# Fitting a nanobody to a PilZ domain protein

The starting design is a 113-residue nanobody modelled against the strands and loops of a PilZ domain-containing protein from Alphaproteobacteria.

Target sequence: MIKQARPGNYEMRHASRLPVSLVVTAEHRRLGEIKLNIRNISAQGFMVQGGLDLQRGERLEVHLPIVGRMDALLVWSHDGRTGFQLERVMRDEDLRRLVRQFQDEPCIRDH

Starting nanobody: QVQLQESGGGLVQAGGSLRLSCAASGNTENINLMGWYRQAPGKEREFVAAINLDGTAYYADSVKGRFTISRDNAKNTVYLQMNSLKPEDTAVYYCASLVTRYWGQGTQVTVSS

Structure prediction before any mutation:
């Protein structure tokens, strides 16, 4: 039994990441301020398009709209894409607001 | 505030095994990622392994295949099973939930040849 997790942990594992077009800033101990081009997001993590000069296990403080500052751990990097896991699960309300706000940026997404 | 308590460290011969435990208490709501880092004398703290709330595990290349991370969400406890230990695994092992604010006090692992 998961003490703090909602029922349906299986559903969370199978949920698709939600597409977004979102550029945010993040802070890294070595690199300082960097930009992340987030292309999908879920309550637990996000994927960034573009290569980063970072290795698996490195941490960032990412500045998400609506949510604020949150720590993230780099967990994979392949073919110009990088996956991060958030250290805490994002609230469903915050995730929905974030996706709604940044999924509908038509000029940026089509160019 | 989250408190992390490590246990299970010790002295072991090369080729041996140890199992580390880390219990989290306090404000543990919504913690997704828990893991282990280690620091050998004179070196920077380095990533070892992490596991998220759904049980997906991530490993540093130097330990993959030898170490297994697992978690018991009911107990807010994470385990690191370390097999085939080598002298270069000697370090203080830290349980971690967030960057520097949620570190344990560390448990020493010493692997003798």
């Amino acid at each position: 039994m998961i003490k703090q997790a909602r029922p349906g942990n299986y559903e969370m594992r199978h949920a698709s990441r939600l597409p977004v077009s979102l550029v945010v800033t993040a802070e890294h101990r070595r690199l300082g301020e960097i930009k992340l081009n987030i292309r999908n997001i879920s309550a637990q993590g996000f994927m960034v398009q573009g290569g980063l000069d970072l290795q698996r296990g490195e941490r960032l403080e990412v500045h998400l709209p609506i949510v604020g500052r949150m720590d993230a751990l780099l967990v994979w990097s392949h073919d110009g894409r990088t996956g991060f896991q958030l250290e805490r699960v994002m609230r469903d309300e915050d995730l929905r607001r974030l996706v709604r706000q940044f999924q509908d940026e038509p000029c940026i997404r089509d160019h | 505030q989250v408190q992390l308590q490590e246990s299970g460290g010790g002295l072991v011969q090369a080729g041996g095994s140890l199992r580390l435990s880390c219990a989290a208490s306090g404000n543990t709501e919504n913690i997704n990622l828990m893991g282990w880092y280690r620091q050998a004398p004179g070196k920077e703290r380095e990533f070892v392994a992490a596991i998220n709330l759904d049980g997906t595990a991530y490993y540093a290349d130097s330990v993959k295949g030898r170490f297994t991370i697992s978690r018991d969400n009911a107990k807010n406890t994470v385990y690191l099973q370390m097999n085939s230990l080598k002298p270069e695994d000697t370090a203080v092992y830290y349980c971690a939930s967030l960057v520097t604010r949620y570190w344990g006090q560390g448990t020493q692992v010493t692997v003798s040849s």

Residues are numbered sequentially along each chain, not by an antibody scheme. In CDR1, N27, E29 and N30 make backbone hydrogen bonds along target R88 and V89, N32 nestles between target Q44 and the Q85–V89 stretch, and L33 rests on target L73 and Q85. CDR2 also meets target Q85, framework residues Y37, F47 and D61 gather around target R56 and G57, and CDR3 faces target R59, D71 and E87.

Every structure and outcome here comes from computation, and none has been measured in an experiment. Each candidate is built from and compared with the current lead, the best design so far.

## CDR1 and CDR3 against the strands

The first candidate is N27S/L33G. Binder N27 makes a backbone hydrogen bond to target R88, and L33 covers target L73 and Q85. The prediction: a much worse binder. The variant has no reliable placement on the target. Losing leucine's hydrophobic packing is a plausible cause, though the two substitutions cannot be separated.

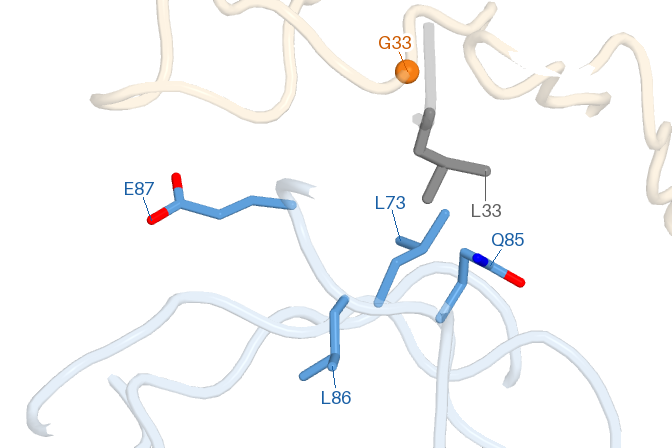
L33G near target L73, Q85, L86 and E87, with the old side chain in gray, the new one in orange and target residues in blue. Here and below, any dashes link polar atoms that lie close in one sampled model; a bond that most other predictions lack is treated as absent in the text.

L98G removes a CDR3 leucine that lies against target D71 and E87 and makes a backbone hydrogen bond to R59. Binding-wise, the variant is predicted to be improved, and it becomes the current lead. Glycine only grazes E87, so its own contacts do not explain the gain. A small, flexible residue may let the loop settle more comfortably against this charged patch.

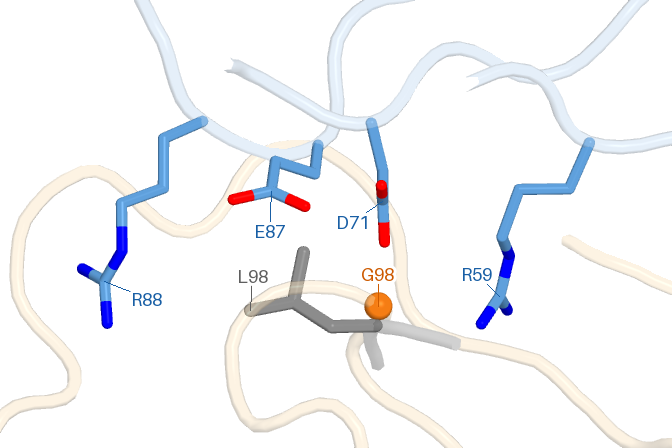
L98G beside target R59, D71, E87 and R88.

## Along CDR2

T56Q changes a binder threonine with no consistent target contact. In terms of predicted binding, it is an improvement over the current lead and is carried forward. Glutamine finds no lasting partner either, but nearby binder D54 gains a hydrogen bond to target Q44, suggesting an indirect benefit.

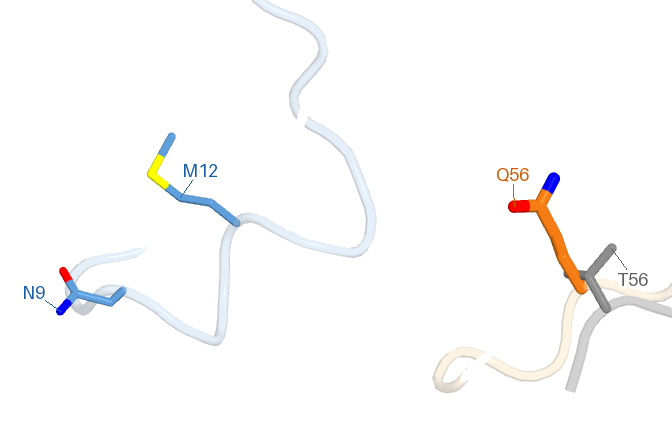
T56Q with target N9 and M12.

Let's talk about Y59I, at a binder position whose backbone hydrogen-bonds to target R56. It makes no real difference to modelled binding and is not kept. Isoleucine preserves the bond, as one might expect of a contact that does not use the side chain.

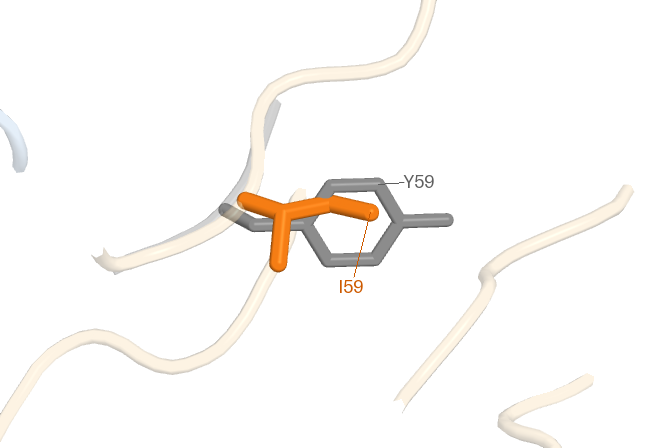
Y59I, with no target residue near enough to show.

D54Y replaces the binder aspartate that touches target H14 and hydrogen-bonds to Q44. The computed result: essentially no change in binding, so aspartate stays. The tyrosine lies against target Y10, H14, Q44 and V89, while binder N52 and Y58 add contacts with target Q85. The extra packing may simply offset the lost bond.

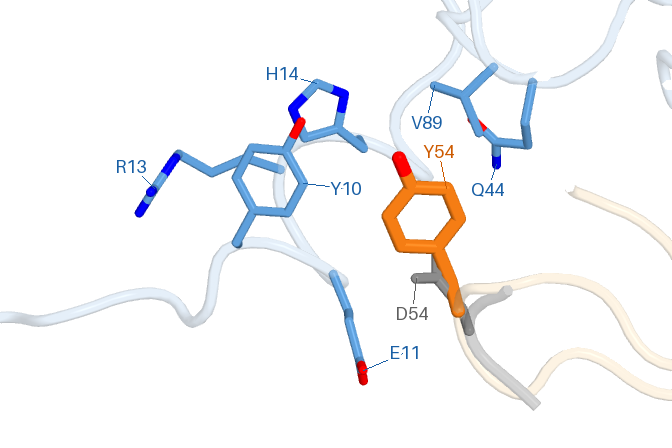
D54Y among target Y10, H14, Q44 and V89.

## Either side of target L73

Y58F/V99A trims two binder residues: Y58, which rests on target V75 and Q85, and V99, which only brushes D71 and E87. Binding-wise, this variant is computed to be improved, and both substitutions join the current lead.

F58 keeps the same packing without the hydroxyl. A99 makes a backbone hydrogen bond to target R59 and fits against R59, D71, A72, L73 and E87, while binder Y37 gains packing on target G57. The smaller alanine probably lets CDR3 approach more closely, although neither substitution is tested alone.

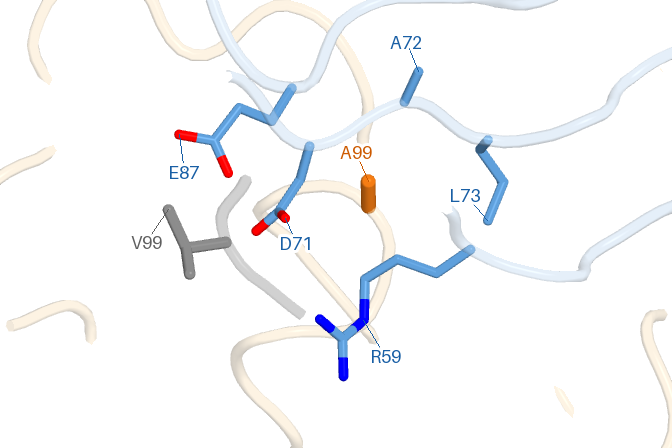
V99A near target R59, D71, A72, L73 and E87, with the old binder overlaid on the new pose.

## CDR1 and the loop around target R88

N32L/I51W pairs a CDR1 substitution with one in CDR2. Binder N32 hydrogen-bonds to target Q85 and the backbones of Q44, L86 and E87, and lies against Q44, R88 and V89. Binder I51 has no regular contact. In terms of predicted binding, the pair is a large step backward, and no dependable bound arrangement emerges. Leucine cannot reproduce an amide's hydrogen bonds, but the bulky tryptophan could also disturb the nanobody itself.

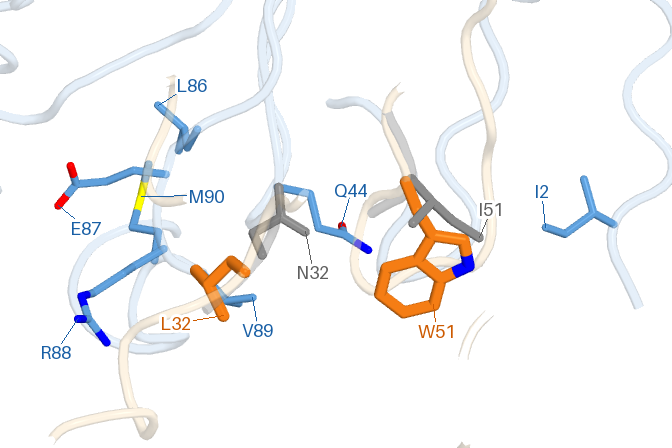
N32L/I51W overlaid on the earlier design's pose, with target Q44 and L86 through M90.

Next comes N30D, where the binder's backbone pairs with that of target V89. It leaves predicted binding about where it was, and N30 stays. Aspartate makes the same main-chain bond, so the added charge seems to matter little.

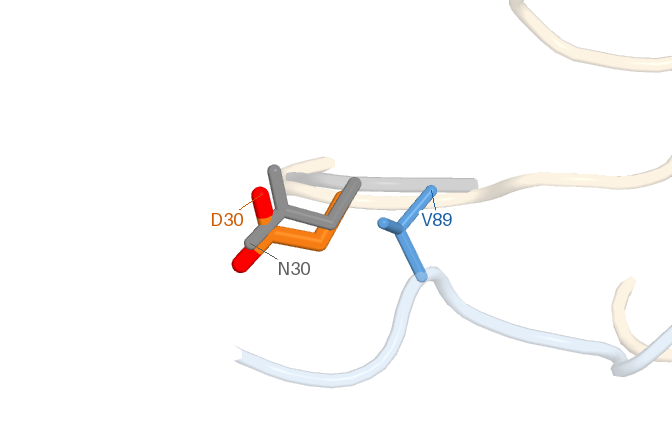
N30D next to target V89.

## CDR3's charged neighbors and the edge of CDR2

In I31T/R101T, the outgoing isoleucine lightly touches target E87 and R88, while the arginine forms a salt bridge with target D71 but sits near the like-charged R59. The prediction: no appreciable change in binding, and neither is kept.

T31 makes no consistent contact, and T101 skims target R29 and R59. The nanobody shifts, losing the backbone bonds from N27, E29 and N30, while its N32 gains contacts with target E87 and its L33 reaches target R59. These changes may roughly cancel.

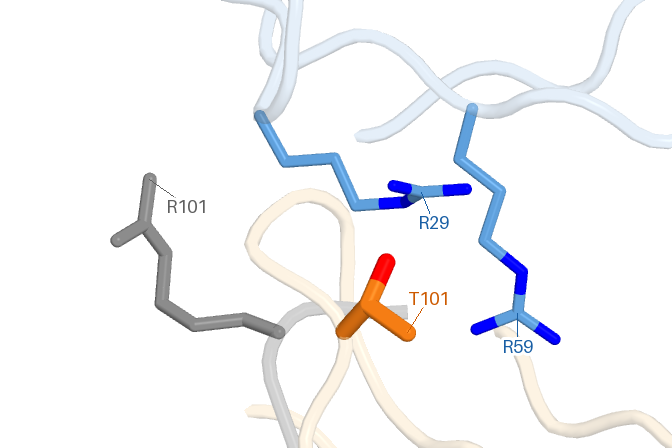
R101T near target R29 and R59, with the old binder overlaid on the new pose.

G98Y puts a ring where the binder's glycine just grazes target D71 and E87. Binding-wise, the variant is predicted to be severely impaired. Tyrosine presses against target R59 and E87, and binder N32 and A99 pick up contacts. However, A99 loses its packing on target D71 and A72, as does binder Y37 on target G57. With glycine outperforming both leucine and tyrosine, bulk here likely keeps the neighboring residue from seating.

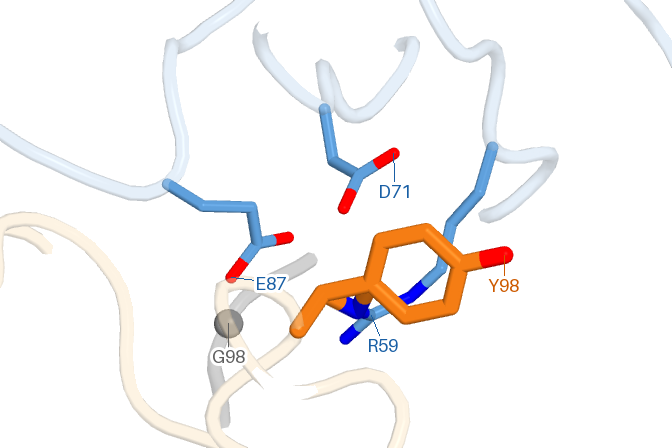
G98Y beside target R59, D71 and E87.

Q56S shortens the CDR2 glutamine, which in the current lead faintly touches target Q85. In terms of modelled binding, this is a step backward. Serine only brushes target H14, binder D54 loses its hydrogen bond to target Q44, and binder A99 comes away from target E87. The D54 bond arrived with glutamine and leaves with it, which supports a role for Q56 in positioning the loop.

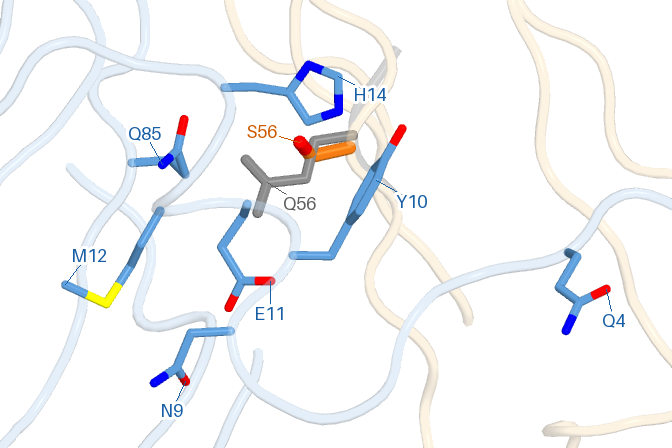
Q56S with target N9 through M12, H14 and Q85.

Consider R101Q, which removes the binder's positive charge from beside target D71 and R59. It has little effect on predicted binding, so arginine remains. Glutamine makes only glancing contact with target D71 and E87. As with threonine, giving up the salt bridge may be balanced by relief from repulsion by R59.

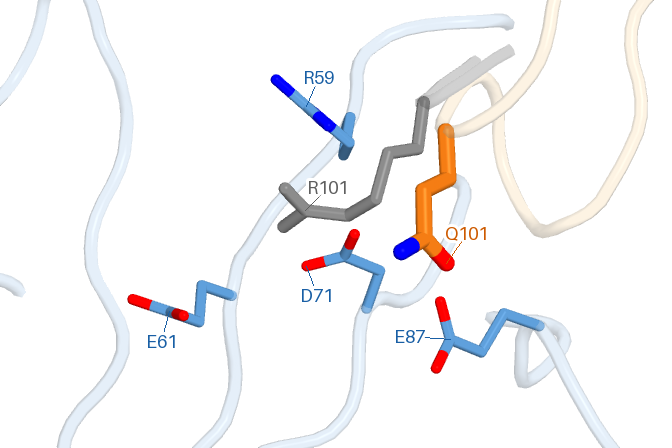
R101Q near target R59, E61, D71 and E87.

## Around target E11, Q44 and Q85

L53R/D54I changes adjacent CDR2 residues. L53 leans on target V89, and D54 now hydrogen-bonds to target H14 and Q44. The computed result: a better binder, which becomes the current lead.

R53 keeps the V89 contact and adds a salt bridge to target E11, while I54 fits against target E11, A15 and Q44. Binder F58 also reaches target W76, although N27 and E29 release target R88. Arginine's long stem can pack much as leucine does while its tip pairs with an acid, but the gain could come from either substitution or both.

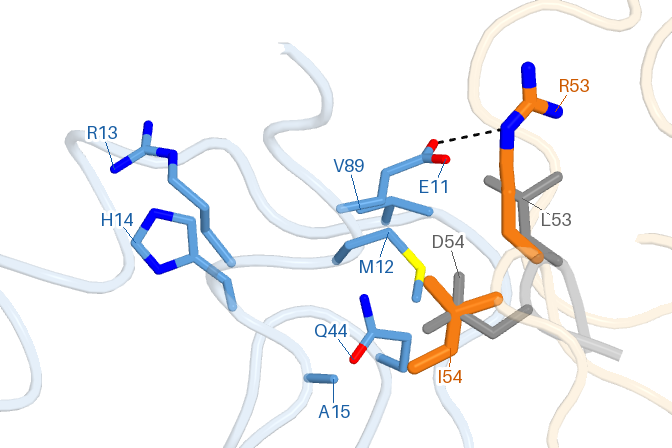
L53R/D54I among target E11, H14, A15, Q44 and V89.

N52P/I54T replaces that isoleucine, seated on target E11, A15 and Q44, along with binder N52, which touches Q44 and hydrogen-bonds to Q85. Binding-wise, the variant is expected to be impaired. Proline still rests on Q85 but cannot donate a hydrogen bond, and threonine hardly reaches Q44. Either loss could account for the decline.

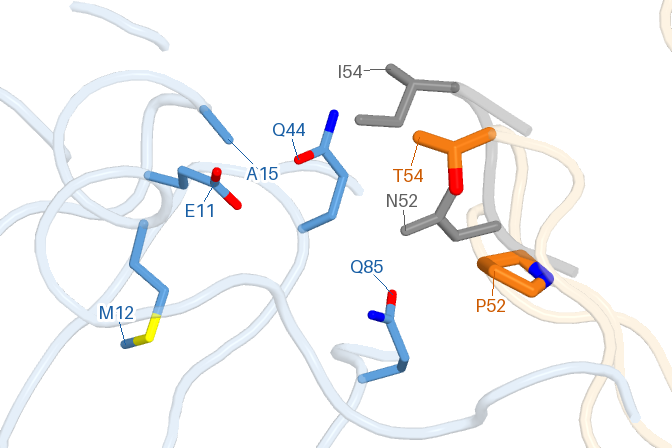
N52P/I54T near target E11, A15, Q44 and Q85.

I31Y/N52V again replaces the asparagine at target Q44 and Q85, this time with binder I31, which skims target E87 and V89. In terms of predicted binding, it falls behind the current lead.

Y31 gains a backbone hydrogen bond to E87, and CDR3 adds contacts with target R59 and E61. But valine meets Q85 without a hydrogen bond, binder N30 lets go of V89, and binder N32 loses Q44. Both candidates lacking N52 fare worse, suggesting that its amide matters, though each carries a second substitution.

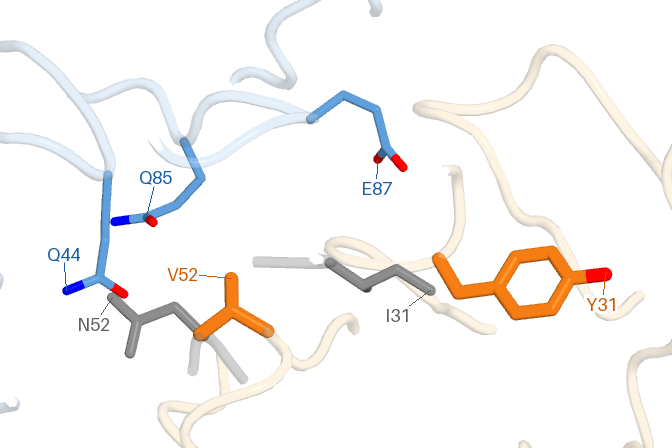
I31Y/N52V with target Q44, Q85 and E87.

## The strand surface at target V75 and W76

R53N/F58L alters the binder arginine that contacts target E11 and V89, and the ring lying on target V75, W76 and Q85. The prediction: a far worse binder.

N53 keeps V89 and hydrogen-bonds to target Q44, but the salt bridge is gone. L58 contacts target M12, R56 and V75, leaving W76 and Q85. The nanobody shifts, regaining CDR1's bonds to target R88 while framework Y37 loses target G57 and F47 loses target R56. The charge, the ring or both may help set its orientation.

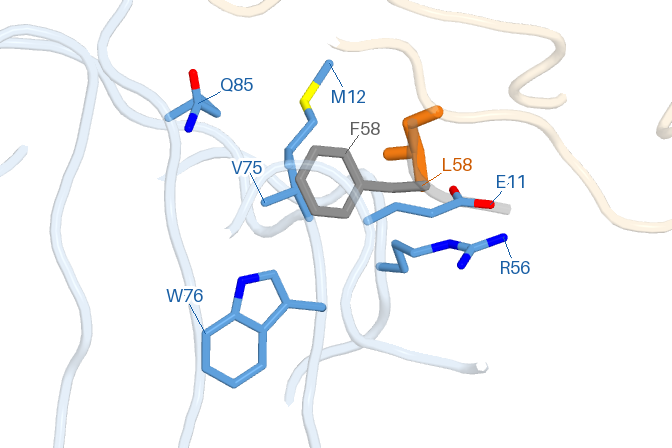
F58L among target M12, R56, V75, W76 and Q85.

L33I/F58L combines the same ring replacement with a change to the binder leucine on target L73 and Q85. Binding-wise, the variant is modelled as greatly impaired.

I33 keeps those partners and adds target M12 and E87, while L58 again leaves W76 and Q85. The pose moves, restoring the bonds to target R88 but pulling binder N32 off target Q44 and F47 off target R56. F58L is common to both large drops, so a flat ring probably suits this surface better, although isoleucine's branching may contribute too.

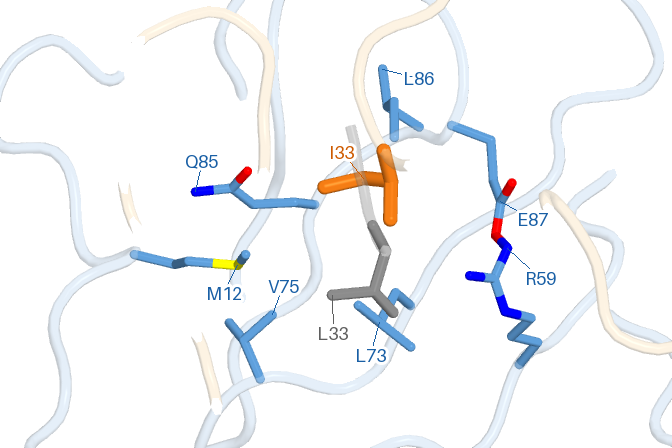
L33I beside target M12, L73, Q85 and E87.

## Polar contacts in CDR1 and CDR3

N32Q lengthens the binder amide that hydrogen-bonds to target Q85 and the Q44 and L86 backbones. In terms of computed binding, it is neither a gain nor a loss, and N32 stays. Glutamine retains the bonds to the target's backbone and the surrounding packing, but drops the Q85 bond, and binder N30, N52 and R53 each shed contact. Set beside the leucine candidate, this suggests that the amide matters more than its exact reach.

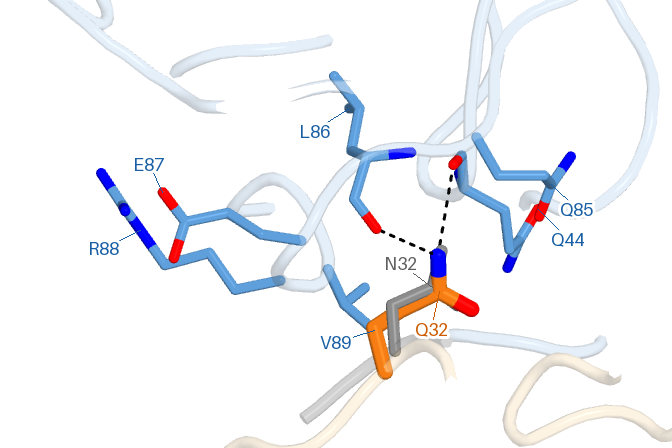
N32Q with target Q44 and Q85 through V89.

Let's talk about T100W, which replaces a CDR3 threonine hydrogen-bonded to target R59. It is predicted to hurt binding badly. Tryptophan bonds to the backbone of target G57 and lies on L73, but the R59 bond disappears. The new contacts apparently fail to compensate, perhaps because this closely fitted loop has little room for a large ring.

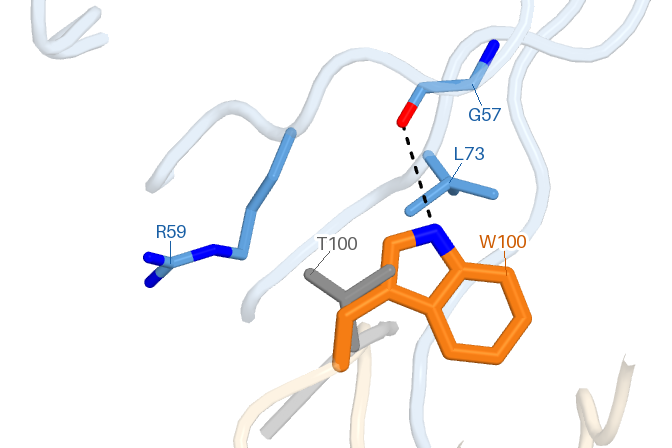
T100W near target G57, R59 and L73.

## The whole interface

The best design overall carries L53R/D54I/T56Q/Y58F/L98G/V99A. It is predicted to bind far better than the starting nanobody, with a confidently modelled interface.

Final sequence: QVQLQESGGGLVQAGGSLRLSCAASGNTENINLMGWYRQAPGKEREFVAAINRIGQAFYADSVKGRFTISRDNAKNTVYLQMNSLKPEDTAVYYCASGATRYWGQGTQVTVSS

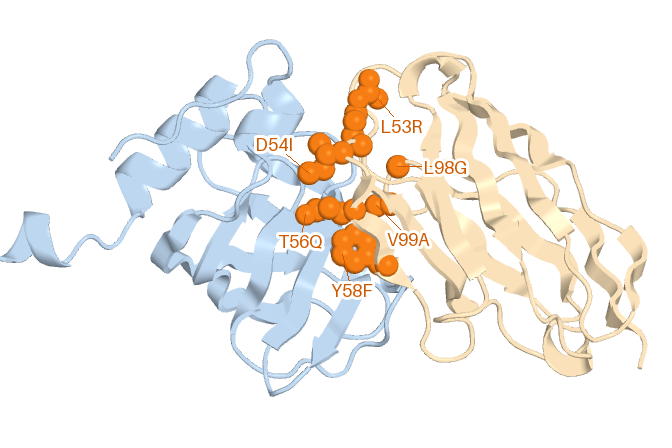
The final complex, with the target in pale blue, the binder in pale orange and the side chains that differ from the start as orange spheres.

The predictions favor a binder with amides at 32 and 52 to hydrogen-bond around target Q44 and Q85, leucine at 33 on target L73, and an aromatic ring at 58 over target V75 and W76. They favor arginine at 53 together with isoleucine at 54 near target E11, and glutamine at 56, seemingly as indirect support. In CDR3 they prefer small residues: glycine at 98, alanine at 99 against target D71 and A72, and threonine at 100 bonded to target R59. Framework Y37, F47 and D61 contact target R56 and G57, but no candidate varies them.

Positions 30, 59 and 101 tolerate the substitutions tried. The clearest thing to avoid is bulk at 98 or 100, followed by serine at 56. Paired substitutions also argue, less directly, against removing the amides at 32 and 52, the leucine at 33 or the ring at 58.